Side-chain replacements in a minibinder against a bacterial dTTP/UTP pyrophosphatase

The target, a bacterial dTTP/UTP pyrophosphatase: MDSPIILASSSPRRREMLKQIGLRFTVDPADVDERVLPGEEPEAYAVRVAQDKARIAAGRVDRGIIIAADTIVVLDNMILGKPLDEADAERMLSLLSGRQHRVMTGLVLMNASTEKILADVVTTFVRFKPLAVHEIRAYALSGEPLDKAGAYGIQEKGALLVDGIEGDYFNVVGLPLCRLGQMLAELGVNLF

The starting design, a minibinder of 86 residues: MKLIKVKEKEGRKLVEYEKGDYRFIFISYDPDDPIVDVLIHKYENGKFVDDIIIKRVKVEGLYKKTDEELREIYKEEIKELLKELQ

Structure prediction before any mutation:
């Protein structure tokens, strides 16, 4: 029978996206050290954190395909993580206002029994409209930004901030589905 | 100046102070990086003025500082920032 699929993430958005494409899976989130290493480039960071999540989840099972991801927002070379609170969200939104930034996801699939690993980084460019102060404060105080890298999510009220993207929309949500499907196929999981 | 809030997670730290009509929020992201962002809110008669100011300051040896040392450093930064805001 088919190998079980395990999502090594607690993200509700990633769970919903996998559900929407008809994948059956279980959830086994892994706590990893998400600090940026000295001199670490954003691409290397996103892959390393995703790999760490995959390895922990794979160590908990005898068989299955682990899906792990780590999504970051990058402005100039600065990784914008999840805001500490509403004021930090205001700061991040102010920095992003009227500019283009990158959303980067380290995506790792691991077959727990064979130990085969596939890894990639997917980048989408996102442009914010110029934001008025009242928009920044209202959105930050809504609480919506607090669990999202870069203090925004493209799906809910944060959709009002984005005036264009170049690349995979689902990557901005938190899981680059097109690339994921290709990587799953390489491991023998076909969703069509 | 009055301490309003402290938050800390995974090497990131936020410290908020009130001085006069202003709130100064110092945000550091990496204890090995001396750069600290300062978010400044102005209030008039208890109401937020519709303006958000962000400044960047450098704190040498940030990861070595105690809370007391940081408080003194941020006190001096607030003093300098107030000169610029007037």
């Amino acid at each position: 029978m088919d190998s079980p699929i395990i999502l090594a993430s607690s993200s509700p958005r990633r769970r919903e996206m996998l559900k929407q494409i008809g994948l059956r899976f279980t959830v086994d989130p892994a706590d990893v050290d998400e600090r940026v290493l000295p001199g670490e480039e954003p691409e290397a960071y996103a892959v390393r954190v995703a790999q760490d999540k995959a390895r922990i989840a794979a160590g908990r099972v005898d068989r299955g395909i682990i899906i792990a991801a780590d999504t970051i927002v990058v402005l100039d070379n600065m990784i914008l993580g999840k805001p500490l609170d509403e004021a930090d969200a205001e700061r991040m939104l102010s920095l992003l206002s009227g500019r283009q930034h990158r959303v980067m996801t380290g995506l790792v699939l691991m077959n727990a029994s064979t130990e085969k690993i596939l890894a990639d980084v997917v980048t989408t460019f996102v442009r914010f409209k110029p934001l008025a102060v009242h928009e920044i404060r209202a959105y930050a105080l809504s609480g919506e930004p607090l669990d999202k890298a870069g203090a925004y999510g493209i799906q809910e009220k944060g959709a009002l901030l984005v005036d264009g993207i170049e690349g995979d929309y689902f990557n901005v949500v938190g899981l680059p589905l097109c690339r994921l499907g290709q990587m799953l196929a390489e491991l023998g999981v076909n969703l069509f | 100046m009055k301490l309003i809030k402290v938050k800390e997670k995974e090497g990131r730290k936020l410290v908020e102070y009130e001085k006069g009509d202003y709130r100064f929020i110092f945000i550091s992201y990496d204890p090995d990086d001396p750069i600290v962002d300062v978010l400044i809110h102005k209030y008039e008669n208890g109401k937020f003025v519709d303006d958000i100011i962000i400044k960047r300051v450098k704190v040498e040896g940030l990861y070595k500082k105690t809370d007391e040392e940081l408080r003194e450093i941020y006190k001096e930064e607030i003093k300098e920032l107030l000169k610029e805001l007037q």

The binder lays its β-strands and their connecting loops across a site made of target helices and loops. The target offers K82, L84 and D85 in a loop, A87, D88, E90 and R91 in the helix that follows, and V133, I136 and R137 in another helix, so charged and nonpolar side chains lie close together. All structures here are computed, and whether a replacement strengthens, weakens or maintains binding is likewise calculated rather than measured. Each candidate is made from the best design so far and compared with it.

1. What does K to R at position 5 of the binder do? The replacement is predicted to be neutral. Lysine, on the first strand, forms a salt bridge with the target's D85, and arginine forms the same bridge. Either positive side chain appears to serve, and K5 stays.

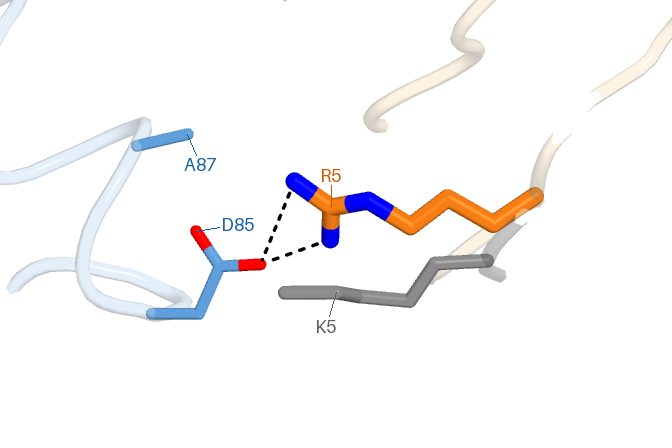
K to R at position 5, with the old side chain in gray, the new one in orange, and target residues D85 and A87 in blue. Dashes in these pictures mark polar contacts in a single prediction; a bond that most other predictions lack is treated as absent in the text.

2. How does H to D at position 41 fare? It is predicted to diminish binding. Histidine, on the fourth strand, makes a hydrogen bond to the target's E90, whereas the aspartate candidate cannot be placed reliably on the target. A likely reason is that two negative groups would now face each other. H41 is kept.

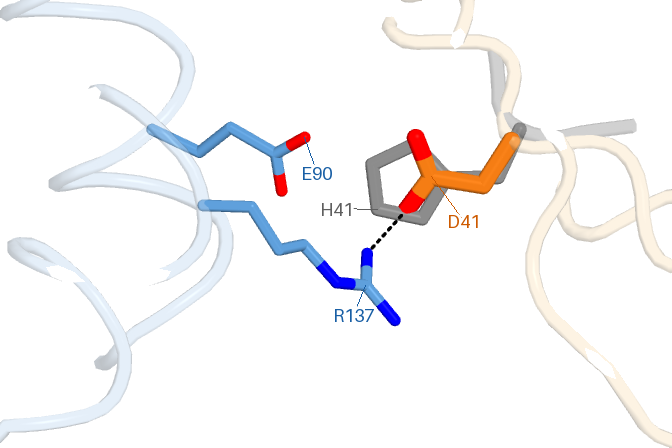
H to D at position 41, shown with the target's E90 and R137.

3. What follows from I to E at position 52? This is predicted to be strongly deleterious. The isoleucine reaches from a binder loop to the target's V133 and I136, and with glutamate the modelled binding arrangement becomes uncertain. That nonpolar patch probably offers a charged group little in return for the water it must shed. I52 remains.

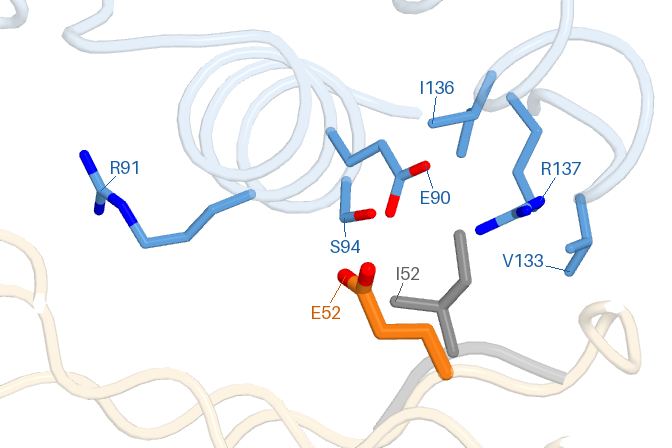
I to E at position 52, overlaid on the earlier design's pose, with target residues including E90, V133 and I136.

4. What is the effect of D to S at position 37? The replacement is predicted to diminish binding sharply. Aspartate, on the fourth strand, lies against the target's R91 and forms a salt bridge with it. The serine candidate yields no trustworthy pose, which suggests that a small neutral hydroxyl cannot stand in for the charge pair. D37 stays.

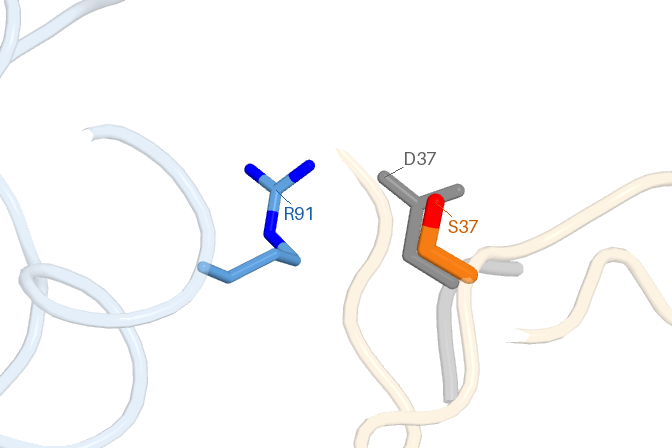
D to S at position 37, shown with the target's R91.

5. What about E to Q at position 10? The prediction is neutral. This loop glutamate only grazes the target's E34 and R35, and glutamine grazes R35 alone. With so little contact, the charge seems to matter little, and E10 is left in place.

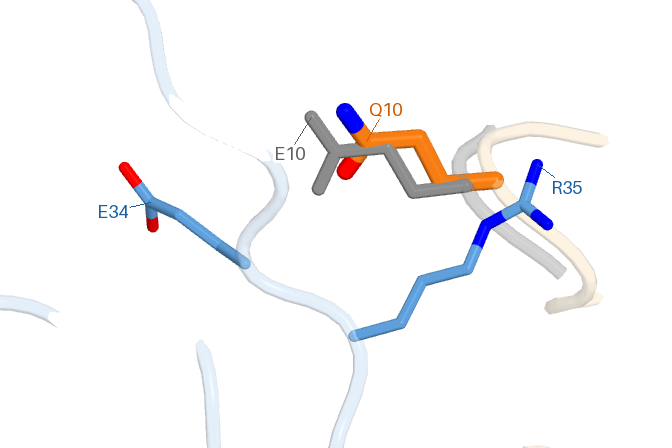
E to Q at position 10, with target residues E34 and R35.

6. How does D to Y at position 32 fare? It is predicted to boost binding. The loop aspartate has no consistent partner, while tyrosine rests on the target's P38. Aromatic rings pack well against proline, which may explain the gain. Elsewhere, binder residues K7, Y29 and L39 pick up contacts with the target's L84, M78 and E90, respectively. The binder's Y29 also loses its hydrogen bond and packing with the target's R91, and its F48 leaves the target's V133. This candidate becomes the best design so far.

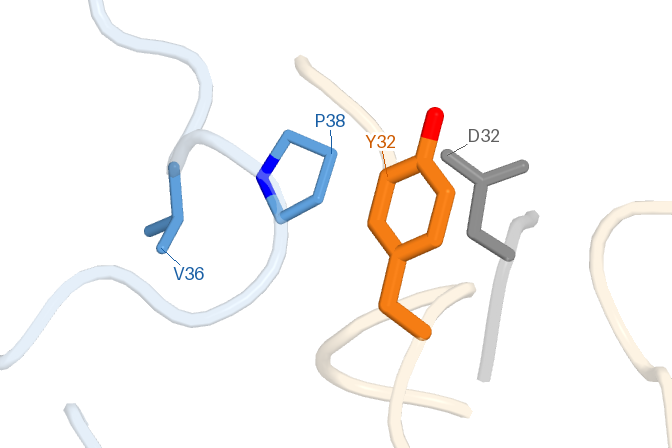
D to Y at position 32, with target residues V36 and P38.

7. What does R to N at position 56 do? It is predicted to be highly deleterious. Arginine, on the fifth strand, merely brushes the target's M78 and L95, yet the asparagine candidate has no dependable placement. Such light contacts do not explain so large a loss. R56 is retained.

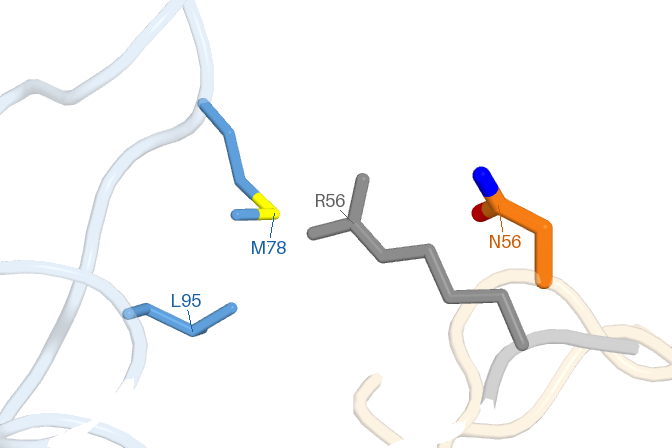
R to N at position 56, shown with the target's M78 and L95.

8. What comes of I to E at position 25? Binding is predicted to diminish greatly. Isoleucine, on the third strand, covers the target's A87, and with glutamate the complex is no longer modelled with confidence. A carboxylate is presumably a poor partner for alanine's methyl group, and the target's neighbouring D88 may repel it. I25 stays.

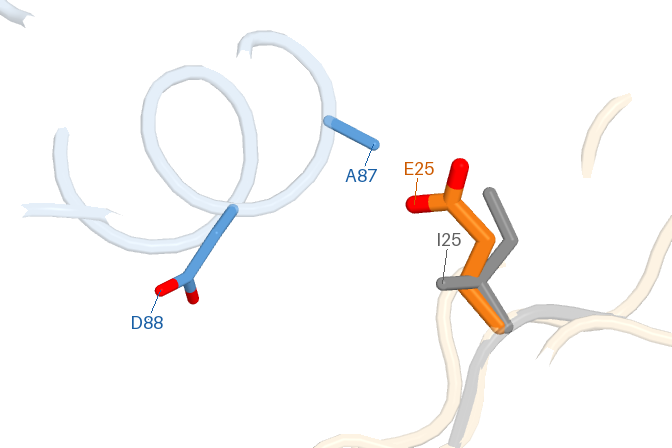
I to E at position 25, overlaid on the earlier design's pose, with the target's A87 and D88.

9. What is the effect of R to K at position 12? The replacement is predicted to be deleterious. From the second strand, both side chains hydrogen-bond to the backbone of the target's K82 and lie against its L84. The binder's K7 loses its own contact with that leucine, while its D50 gains one with the target's V133. The contacts at position 12 do not account for the decline, though arginine's broad, flat end group may fit better. R12 is kept.

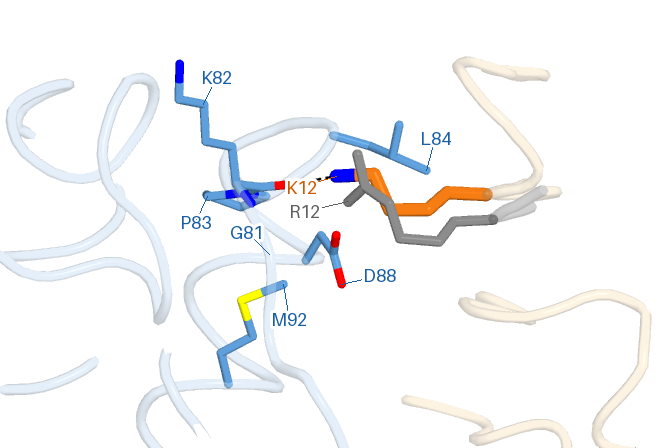
R to K at position 12, with target residues including K82, L84 and D88.

10. How does D to V at position 50 fare? It is predicted to diminish binding severely. The loop aspartate makes only glancing contact with the target's V133 and R137, and the valine candidate's position on the target is uncertain. Lost attraction to R137 or a changed loop shape could contribute, but the contacts alone leave the cause open. D50 remains.

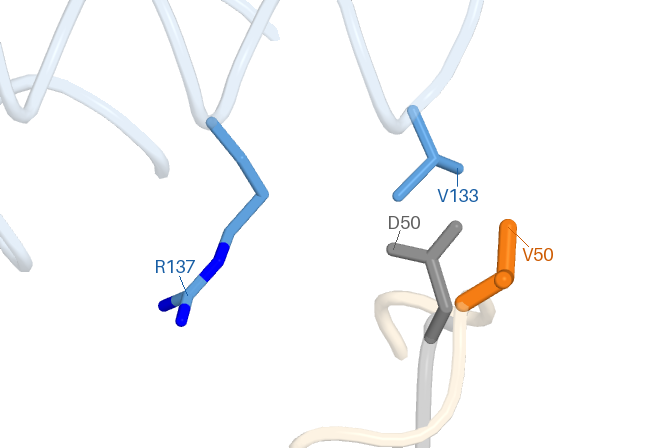
D to V at position 50, shown with the target's V133 and R137.

11. What follows from D to N at position 30? This is predicted to boost binding greatly. Aspartate in this loop makes no lasting contact, and asparagine only skims the target's V36, too little to explain the gain. Since the two side chains are similar in size, removing negative charge from an acidic binder loop may be what helps. N30 is carried forward with Y32.

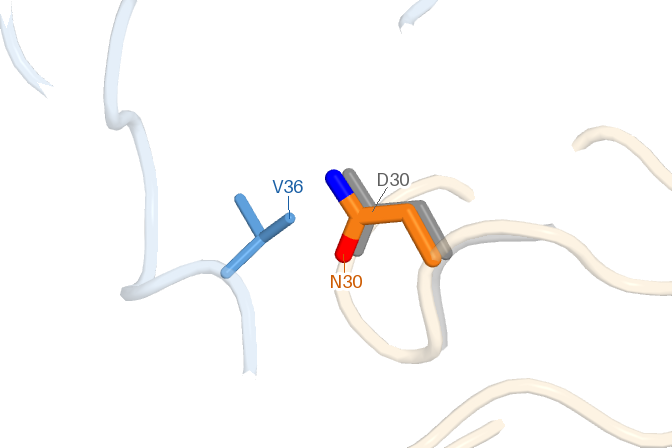
D to N at position 30, with target residue V36.

12. What does L to A at position 14 do? The prediction is that it diminishes binding. Leucine, on the second strand, sits against the target's L84, which alanine hardly reaches. The shorter side chain probably gives up useful hydrophobic packing, and L14 stays.

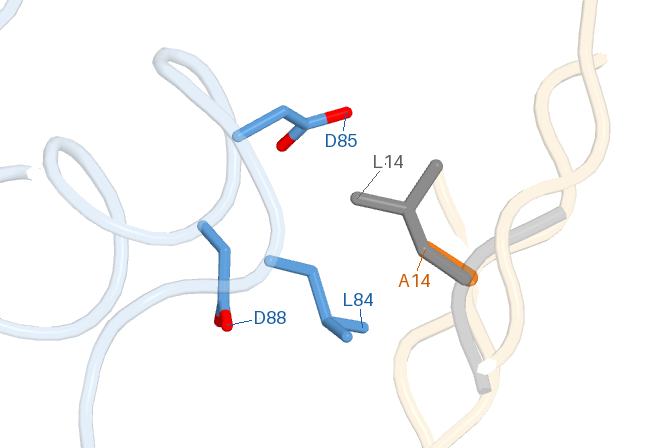
L to A at position 14, with the target's L84, D85 and D88.

13. What about Y to D at position 32? It is predicted to be strongly deleterious. In the best design so far, tyrosine lies across the target's L37 and P38. Aspartate, the starting residue, keeps just a faint touch on that proline, and the binder's K7 loses contact with the target's L84. The ring thus appears to remain valuable with N30 present, and Y32 is retained.

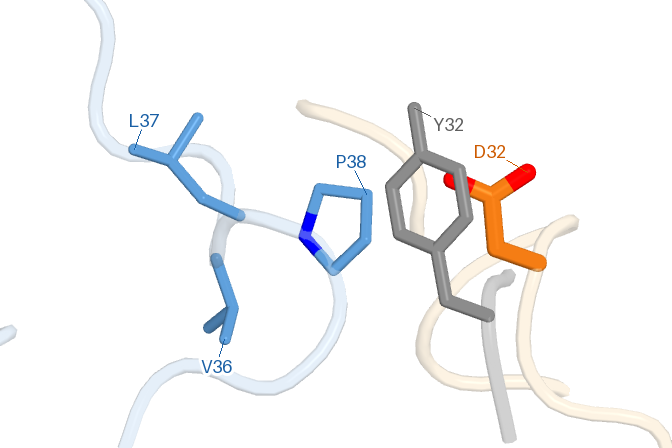
Y to D at position 32, with target residues V36, L37 and P38.

14. What comes of I to N at position 27? The replacement is predicted to diminish binding. Isoleucine, on the third strand, presses against the target's D88 and R91, while asparagine reaches only the latter. A new salt bridge from the binder's R12 to the target's D88 does not make up the difference. Charged residues have nonpolar stems, which isoleucine probably covers better. I27 stays.

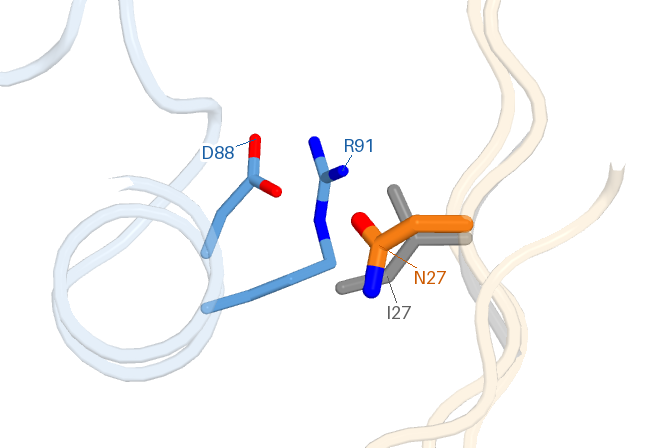
I to N at position 27, shown with the target's D88 and R91.

15. How does D to E at position 50 fare? It is predicted to be neutral. Aspartate now rests against the target's V133. Glutamate keeps that contact, touches the target's H134 and hydrogen-bonds to its backbone, yet the additions bring no clear benefit. Taken with the valine candidate, this suggests that acidic or polar character matters more here than reach. D50 is kept.

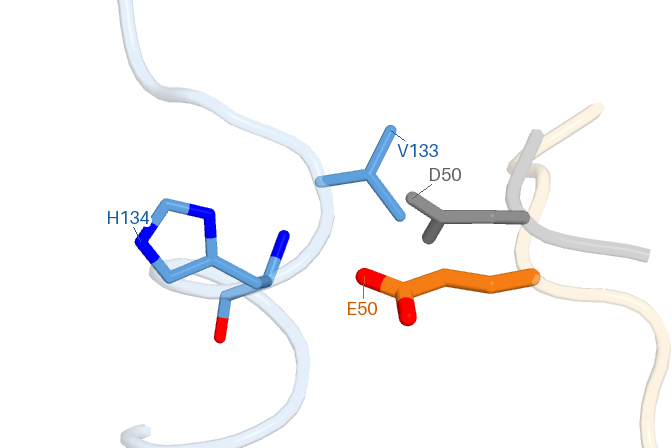
D to E at position 50, with target residues V133 and H134.

16. What is the effect of D to M at position 33? The replacement is predicted to be beneficial. The loop aspartate has no stable contact, whereas methionine settles against the target's M78. The binder's R12 also gains a salt bridge with the target's D88, while coming close to the like charge of the target's R91. The new nonpolar contact, perhaps helped by the loss of another negative charge, is a plausible cause. M33 is carried forward.

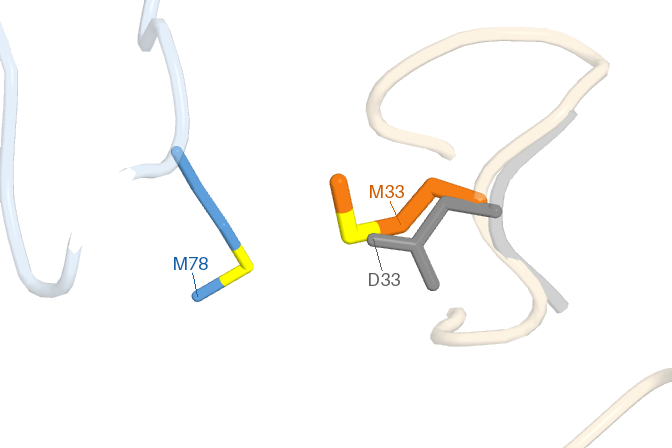
D to M at position 33, shown with the target's M78.

The best design overall combines D to N at position 30, D to Y at position 32 and D to M at position 33. Together they are predicted to boost binding greatly over the start, and the interface is modelled with confidence.

Its sequence: MKLIKVKEKEGRKLVEYEKGDYRFIFISYNPYMPIVDVLIHKYENGKFVDDIIIKRVKVEGLYKKTDEELREIYKEEIKELLKELQ

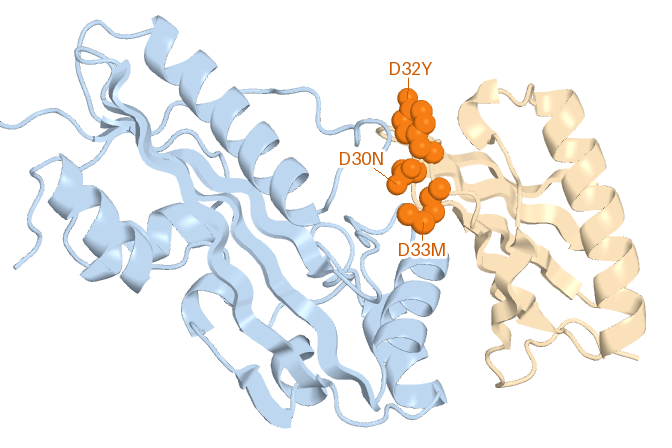
The whole final complex, with the target in pale blue, the binder in pale orange, and side chains that differ from the start as orange spheres.

Against this target, the predictions favor sizeable hydrophobic side chains at the heart of the interface. The binder's L14 covers the target's L84, I25 covers its A87, I27 its D88 and R91, and I52 its V133 and I136. Among these they favor matched polar partners: the binder's D37 for the target's R91, H41 for its E90, R12 for its K82 backbone, and either lysine or arginine at position 5 for its D85. Arginine at binder position 56 and an acidic residue at 50 are also preferred, although their contacts do not show why.

In the binder loop spanning positions 30 to 33, the predictions favor uncharged side chains over aspartate: an amide at 30 beside the target's V36, an aromatic ring at 32 on its L37 and P38, and a flexible nonpolar chain at 33 on its M78. They disfavor acidic residues at binder positions 25, 41 and 52, loss of the charge at 37, lysine at 12, a very short side chain at 14, asparagine at 27 or 56, and valine at 50.